# Antibody Fv substitutions against an Alicyclobacillus DUF2564 family protein

Target, a DUF2564 family protein from Alicyclobacillus: MPDEPTSMQAQSNLGEAQDSVHKARRAVHQALSNTTETAVLQAENALLKAQNAVSAIADRRMQPAVEEIRNELASVQDQFNQVRFQRPTNG

Starting Fv (heavy chain H: and light chain L:, each numbered sequentially; target residues carry no prefix): VH: QVQLVQSGAEVKKPGASVKVSCKASGYTFTSYTINWVRQATGQGLEWMGGMYPGSGSTGYAQKFQGRVTMTTNTAISTAYMELSSLRSEDTAVYYCVRDELVIDSGSFYYLTEPWGQGTLVTVSS VL: QSVLTQPPSASGTPGQRVTISCSGSSSNIGSYVVSWYQQLPGTAPKLLIYSNNNRPSGVPDRFSGSKSGTSASLAIGGLQSEDEADYYCAAPDRSLYSYTVFGGGTRLTVL

The predicted pose of the binder on its target:
């Protein structure tokens, strides 16, 4: 049935959300390691993209996997709260 | 009800230190940042610094770097701000305020509420 | 000196619309959303506007905010005597080792 998300389409949306959350985690880790204005901006943008990708998941069959991704995103946001108070290394 | 309740007013001499407490209730203390903002009489708001109780991370405004220390006791949901080497220009009301990172569809922002009631610190000879 | 620039005072009569400006830079208002705080005499500041134009519960719809480029504006329609207060804009700022910078404040007098 082409109108409903298929199992493959649901896996693709989940995969895109997972990739976005992983990119956000890497960007936040980068900002933690070397806190520059650019690294902080990249972390913020990556977090926004990850939230948008996670919010776009609309699949009842994927509830446990969606919860895992949401928890991972929440963890990345907690790590970003550490970045907020780091002193830029070179400005 | 989310509340921040601060310690009472203090009178200090120049060169002394002051430690203001801020007890939080009604939310998960370690999940939100706490900021400290001061206001001298008849003046504007001045951000002093903030901290994330979940990790103990702190950040201080350049003006206060070296004189301010922000700590927490998570067991009693309480944040502290200590300002040393006090001068008369440090006379101000000191506020704690909770800060929440919100990522909503299309928006990345911070909600800064509630504010504590304020603690007057008077520095006089 | 405050990082964000506001007029030091504003005034209006009951029923009028008053605006309060807030000027910043690309490192704050140009990159981030703006919040506004109301401080009634003798009280702690209260959040009035967040995310440029949203009102917390309990804030009347005669308060509104906007942002364009590196500037923001608070509008107060249908001015009432209880609106006499100090108003502060605020935003994060990447360049100052701080995620919150404030305007210098605007004292609104209701005539």

Binding was never measured; all structures and outcomes here were computed predictions.

## The heavy-chain loops and target Phe85

Step 1 made H:G59H in CDR-H2, where the glycine had only grazed Phe85. Predicted binding of the target deteriorated after this substitution. The variant could not be placed reliably on the target, so crowding of the Phe85 loop by histidine remained a guess. The starting design stayed as the parent sequence.

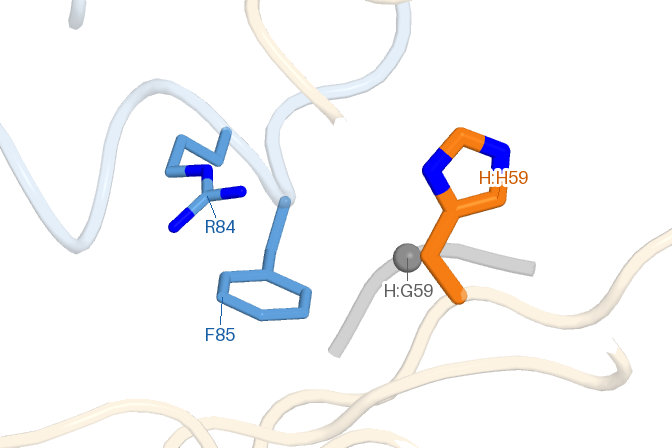
H:G59H near Arg84 and Phe85, with the old side chain gray, the new one orange and target residues blue. Here and below, any dashes link polar atoms that lie close in one sampled model; some don't hold up in repeat predictions, and the text doesn't count them.

Step 2 combined H:G50K, H:Y52S, H:S105I and L:Y32G. H:Gly50 and H:Ser105 had lightly touched Phe85 and Asn52, respectively. H:Tyr52 had hydrogen-bonded to Asp78 and lain against Asn81, Gln82 and Phe85, while L:Tyr32 had hydrogen-bonded to Glu44. The variant's affinity was estimated to be far lower than that of the parent sequence, which was retained. No dependable structure emerged. Removing the aromatic rings or forcing lysine into a glycine's space could each have been costly.

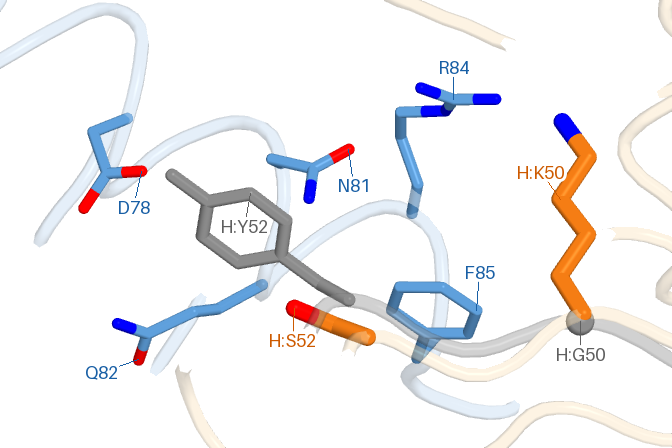
H:Y52S and H:G50K beside target Asp78, Asn81, Gln82 and Phe85.

Step 3 brought H:T33P, H:I103V and L:S98T. H:Thr33 in CDR-H1 had rested on Asn81 and Phe85, and H:Ile103 in CDR-H3 on Leu47, Leu48, Gln51 and Gln77; L:Ser98 had no lasting contact. The variant was predicted to leave the Fv better able to bind, and became the parent sequence. H:Pro33 kept the same partners, H:Val103 released Leu47, and L:Thr98 remained unengaged. H:Ser57 now met Phe85, and H:Thr58 and H:Gly59 formed backbone-to-backbone hydrogen bonds with it. Better seating of CDR-H2 may have helped, though no single substitution could be credited.

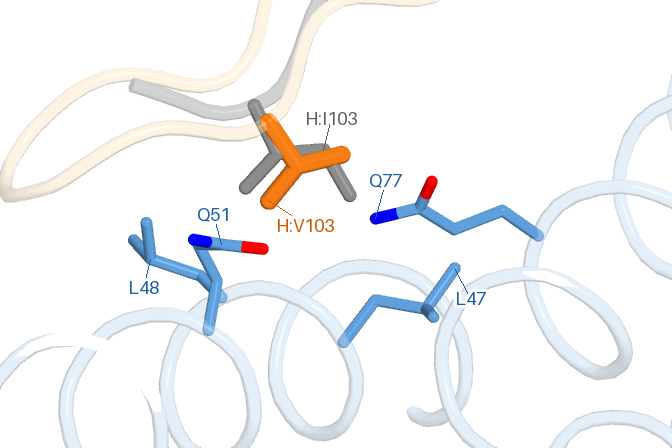
H:I103V among target Leu47, Leu48, Gln51 and Gln77.

## CDR-L3, CDR-H3 and the target helices

Step 4 was L:Y99A, at a CDR-L3 tyrosine that had leaned on Arg84. Introducing it gave an improvement in predicted binding, and it was carried forward. The alanine made no stable contact, but L:Thr98 gained a hydrogen bond to Arg84, while H:Tyr110 hydrogen-bonded to Glu44 and reached Phe80. The bulky ring had probably kept its neighbors from better positions.

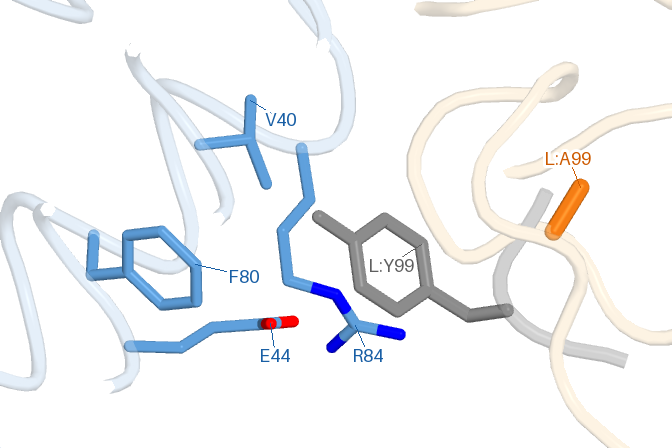
L:Y99A with target Val40, Glu44, Phe80 and Arg84.

Step 5 joined H:P33A, H:G106N, H:F108L and L:T98G. H:Pro33 had contacted Asn81 and Phe85, and H:Phe108 had covered Glu44, Leu47 and Phe80. Hydrogen bonds had linked the H:Gly106 backbone to Asn52 and L:Thr98 to Arg84. According to the structural model, the set decreased binding, and it was dropped. H:Leu108 kept the ring's partners, but H:Ala33 lost Asn81, and those hydrogen bonds disappeared, as did the ones from H:Gly59 to Phe85 and H:Tyr110 to Glu44. These polar losses apparently outweighed gains elsewhere, including an H:Ser105 backbone bond to Asn52.

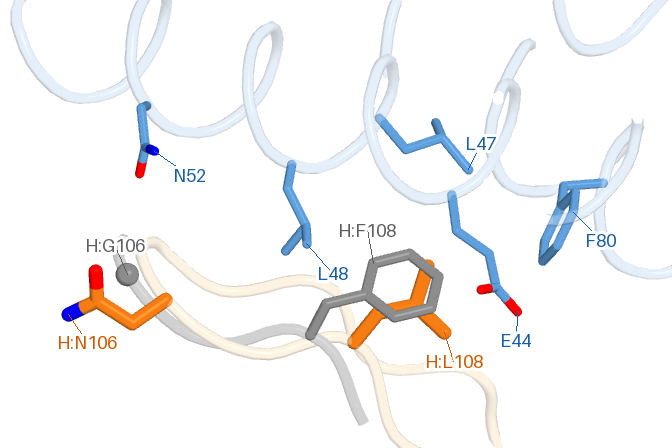
H:F108L and H:G106N with target Glu44, Leu47, Asn52 and Phe80.

Step 6 made H:S57N, H:S105P, H:F108L and L:R94S. H:Ser57 had sat against Gln82 and Phe85, H:Phe108 against Glu44, Leu47 and Phe80, and L:Arg94 against Glu37; H:Ser105 had skimmed Gln51, Asn52 and Ser55. The computed binding verdict was favorable, making this the parent sequence. H:Asn57 hydrogen-bonded to the Gln82 backbone, H:Pro105 settled on Ser55, and H:Leu108 retained only Glu44. L:Ser94 reached Leu41 and hydrogen-bonded to Glu37, as did the L:Ser95 backbone, although H:Gly59 lost its bond to Phe85. A short hydroxyl side chain may have let CDR-L3 approach the carboxylate, but its contribution was not isolated.

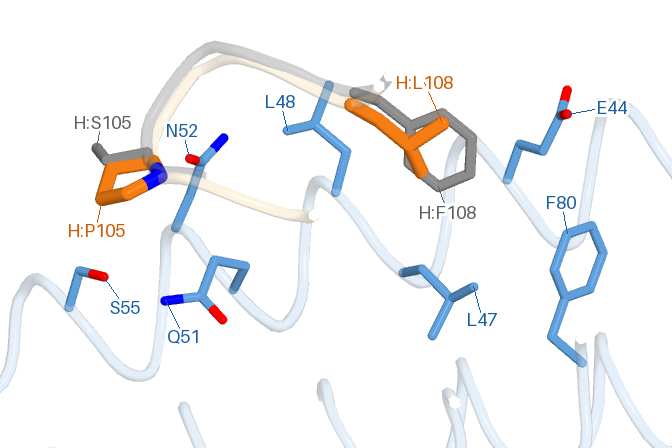
H:F108L and H:S105P with target Glu44, Leu47, Ser55 and Phe80.

Step 7 tested H:G106S, at the CDR-H3 glycine whose backbone had bonded to Asn52. Predicted binding remained comparable, and the parent sequence stood. The serine lost that bond and merely brushed Leu48 and Asn52. However, the H:Pro105 backbone took over the bond and H:Val103 reached Leu48, which plausibly compensated.

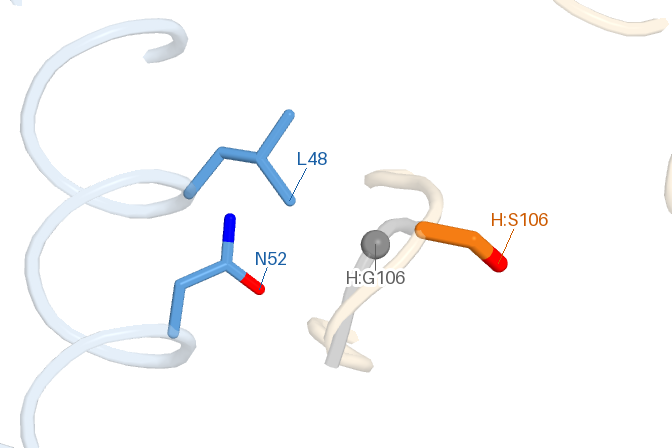
H:G106S next to target Leu48 and Asn52.

Step 8 combined H:M51L, H:Y52H, L:Y97H and L:T98Y. H:Met51 had grazed Phe85, and H:Tyr52 had contacted Asn81 and Gln82. L:Tyr97 had spanned Thr35, Thr36, Glu37, Arg87 and Pro88, while L:Thr98 had hydrogen-bonded to Arg84. Affinity was estimated to be much lower than that of the parent sequence, so none was kept. The heavy-chain replacements preserved their contacts, but L:His97 only skimmed Pro88. L:Tyr98 met Val40 and bonded to Arg84 through its backbone. Hydrogen bonds from L:Tyr32 to Glu44 and L:Ser94 to Glu37 vanished, suggesting a displaced light chain.

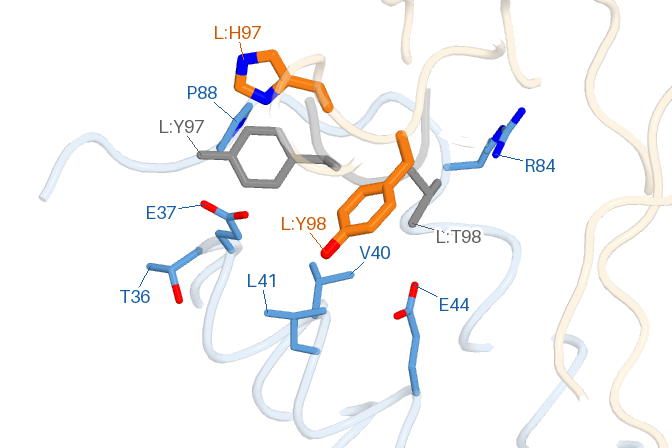
L:Y97H and L:T98Y with target Glu37, Val40, Arg84 and Pro88.

## Contacts at Glu37, Gln77 and Phe85

Step 9 brought H:P33A, H:G106N and L:S94R. The proline had lain on Asn81 and Phe85, the glycine backbone had bonded to Asn52, and the serine had bonded to Glu37 while touching Leu41. The variant was expected to leave the Fv far less able to bind, and was discarded. H:Ala33 kept only Phe85, H:Asn106 and L:Arg94 made glancing contacts, and L:Ser95 lost its bond to Glu37. Arginine formed no salt bridge despite its complementary charge, so fit seemed to matter more there, though the other substitutions may have shared the cost.

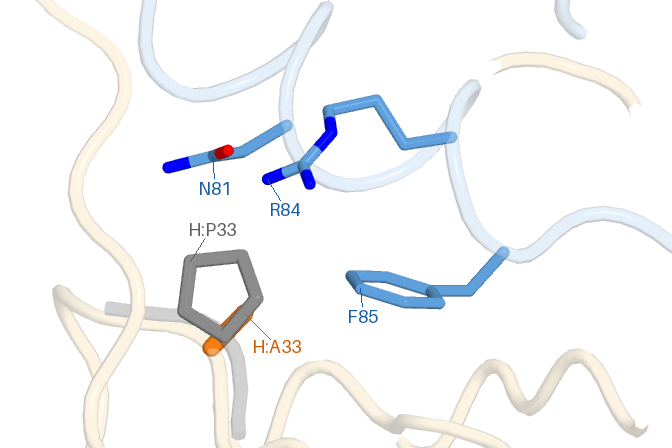
H:P33A facing target Asn81, Arg84 and Phe85.

Step 10 made H:V103R, H:Y110T and L:S94T. H:Val103 had nestled against Gln51 and Gln77, H:Tyr110 had bonded to Glu44 and lain along Arg84, and L:Ser94 had engaged Glu37 and Leu41. Introducing these produced a steep decline in modelled binding, leaving the parent sequence unchanged. H:Arg103 scarcely reached Gln77, H:Thr110 lost contact, and L:Thr94 only grazed Glu37. H:Tyr109 took over Glu44 and Arg84, but the binder's backbone bonds to Asn52 and Glu37 were gone. A long charged residue and a missing ring may together have rearranged CDR-H3.

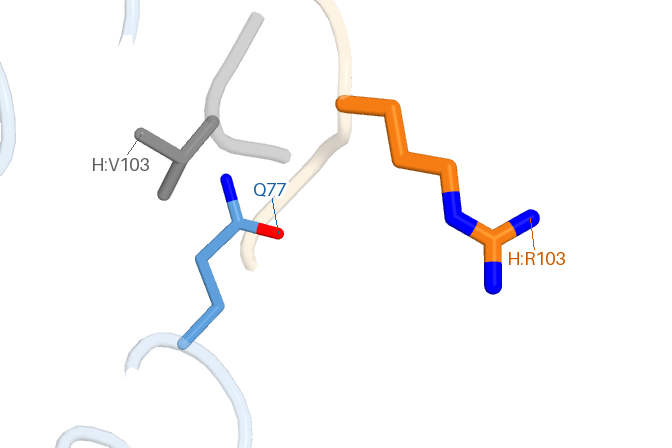
H:V103R near target Gln77, with the old binder laid onto the new pose.

Step 11 tested H:G50F, at a CDR-H2 glycine in faint contact with Phe85. According to the structural model, it greatly decreased binding, and it was not adopted. The new ring did press against Phe85, yet L:Ser95 lost its backbone bond to Glu37. As with lysine in step 2, there was probably too little room, and accommodating the ring may have shifted the target.

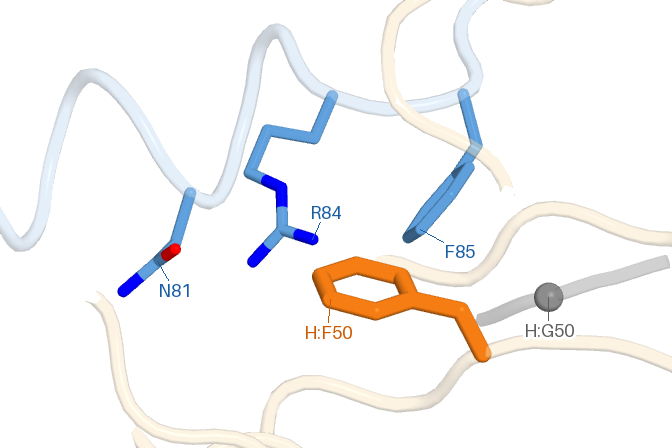
H:G50F beside target Asn81, Arg84 and Phe85.

Step 12 restored starting residues through H:P33T, H:V103I and H:L108F. The proline had contacted Asn81 and Phe85, the valine Gln51 and Gln77, and the leucine Glu44. The predicted binding verdict was strongly unfavorable, and the parent sequence was kept. H:Ile103 gained Leu47 and H:Phe108 gained Leu47 and Phe80, but H:Thr33 lacked Asn81 and H:Tyr110 lost its hydrogen bond to Glu44. The added hydrophobic bulk seemed to come at the expense of polar geometry.

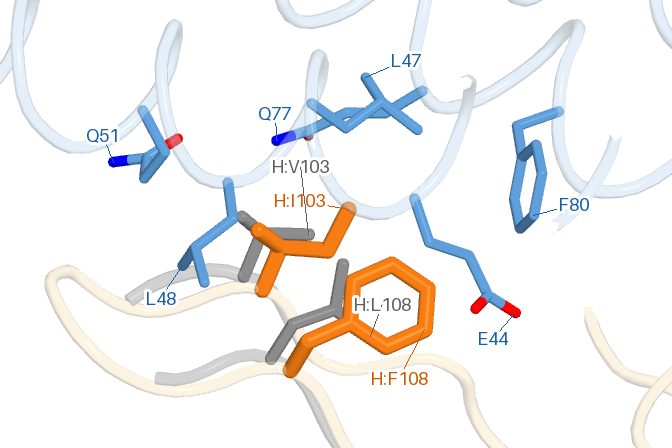
H:V103I and H:L108F with target Glu44, Leu47, Gln51, Gln77 and Phe80.

## The light chain at Glu44 and the Arg84 loop

Step 13 was L:Y32R in CDR-L1, where tyrosine had both rested on Glu44 and hydrogen-bonded to it. Predicted binding deteriorated, so tyrosine stayed. Arginine formed a salt bridge with Glu44, but the ring's packing was lost, along with the bond from L:Ser94 to Glu37. Charged groups are costly to strip of water, and the ion pair probably could not repay those losses.

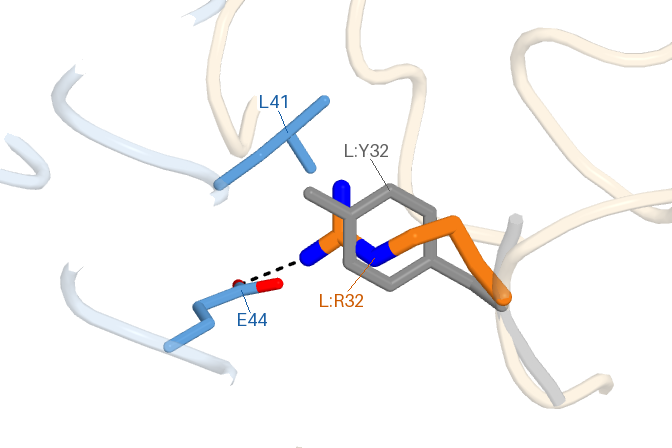
L:Y32R near target Leu41 and Glu44.

Step 14 combined H:D104E, L:S31V and L:Y97G. H:Asp104 had brushed Leu48, Gln51 and Asn52, L:Ser31 had no persistent contact, and L:Tyr97 had covered Thr35 through Glu37, Arg87 and Pro88. The variant's affinity was estimated to be higher than that of the parent sequence, which it replaced. H:Glu104 and L:Val31 added no contacts, whereas L:Gly97 bonded backbone-to-backbone with Phe85. The H:Thr58 and L:Thr98 backbones gained bonds to Gln86 and Arg84, respectively, and H:Tyr110 closed against Glu44, while L:Ser94 released Leu41. Glycine's flexibility may have let the loops pair closely, though it was not tested alone.

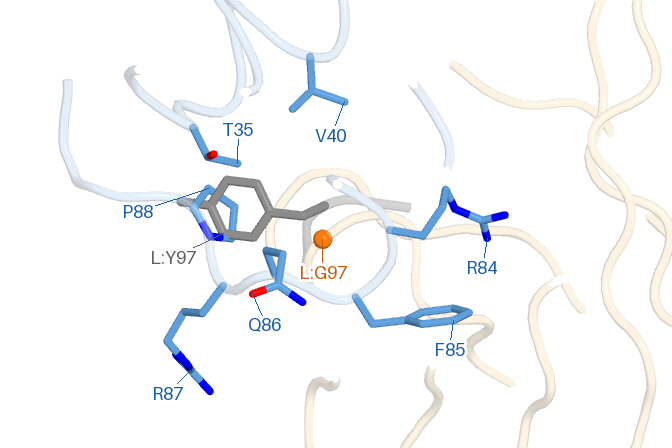
L:Y97G with target Thr35 and the loop from Arg84 to Pro88.

Step 15 made L:T98E, at a threonine that had lain against Arg84 and hydrogen-bonded to it through side chain and backbone. The variant was predicted to leave the Fv less able to bind, and was set aside. Glutamate touched Val40 and formed a salt bridge with Arg87, but gave up Arg84 and sat near the negatively charged Glu44. H:Pro33 lost Asn81, and H:Asn35 and H:Trp47 lost Phe85. Losing the hold on Arg84, compounded by repulsion, was the likely cause.

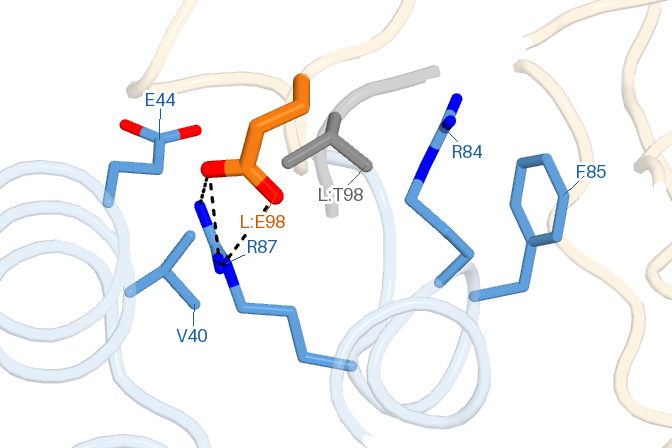
L:T98E among target Val40, Glu44, Arg84 and Arg87.

## The whole interface

The best design came from step 14, accumulated the substitutions of steps 3, 4, 6 and 14, and was predicted to bind far better than the start.

Its sequence: VH: QVQLVQSGAEVKKPGASVKVSCKASGYTFTSYPINWVRQATGQGLEWMGGMYPGSGNTGYAQKFQGRVTMTTNTAISTAYMELSSLRSEDTAVYYCVRDELVVEPGSLYYLTEPWGQGTLVTVSS VL: QSVLTQPPSASGTPGQRVTISCSGSSSNIGVYVVSWYQQLPGTAPKLLIYSNNNRPSGVPDRFSGSKSGTSASLAIGGLQSEDEADYYCAAPDSSLGTATVFGGGTRLTVL

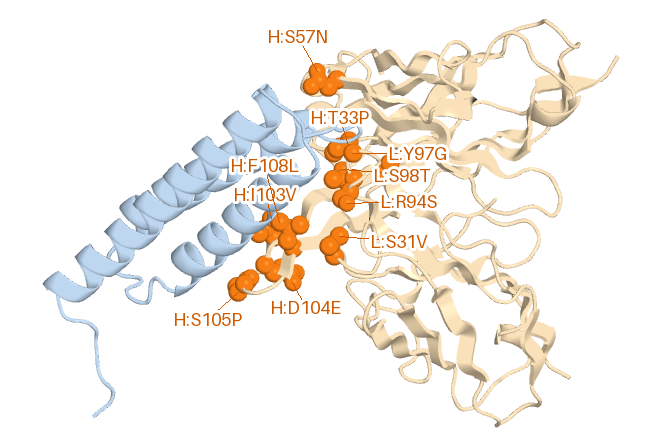
The final complex, with the target pale blue, the binder pale orange and side chains that differ from the start as orange spheres.

The predictions favored a close fit around the target's Arg84 and Phe85. Arg84 was held by an acid at H:Asp99, a small hydroxyl side chain at L:Thr98 and a ring at H:Tyr110. Phe85 was surrounded by H:Pro33, H:Asn35 and H:Trp47, while H:Tyr52 and H:Asn57 engaged the adjoining helix. Small residues were preferred nearby, at H:Gly50, H:Gly59, L:Ala99 and probably L:Gly97.

Along the helices, the predictions favored neutral hydrogen-bond donors for the acids: L:Tyr32 and H:Tyr110 for Glu44, and L:Ser94 for Glu37. Compact nonpolar residues suited H:Val103, H:Pro105 and H:Leu108, although most of these preferences rested on combined substitutions. The changes to avoid were bulk beside Phe85, negative charge near Glu44, and salt bridges or extra hydrophobic contact bought at the price of existing hydrogen bonds.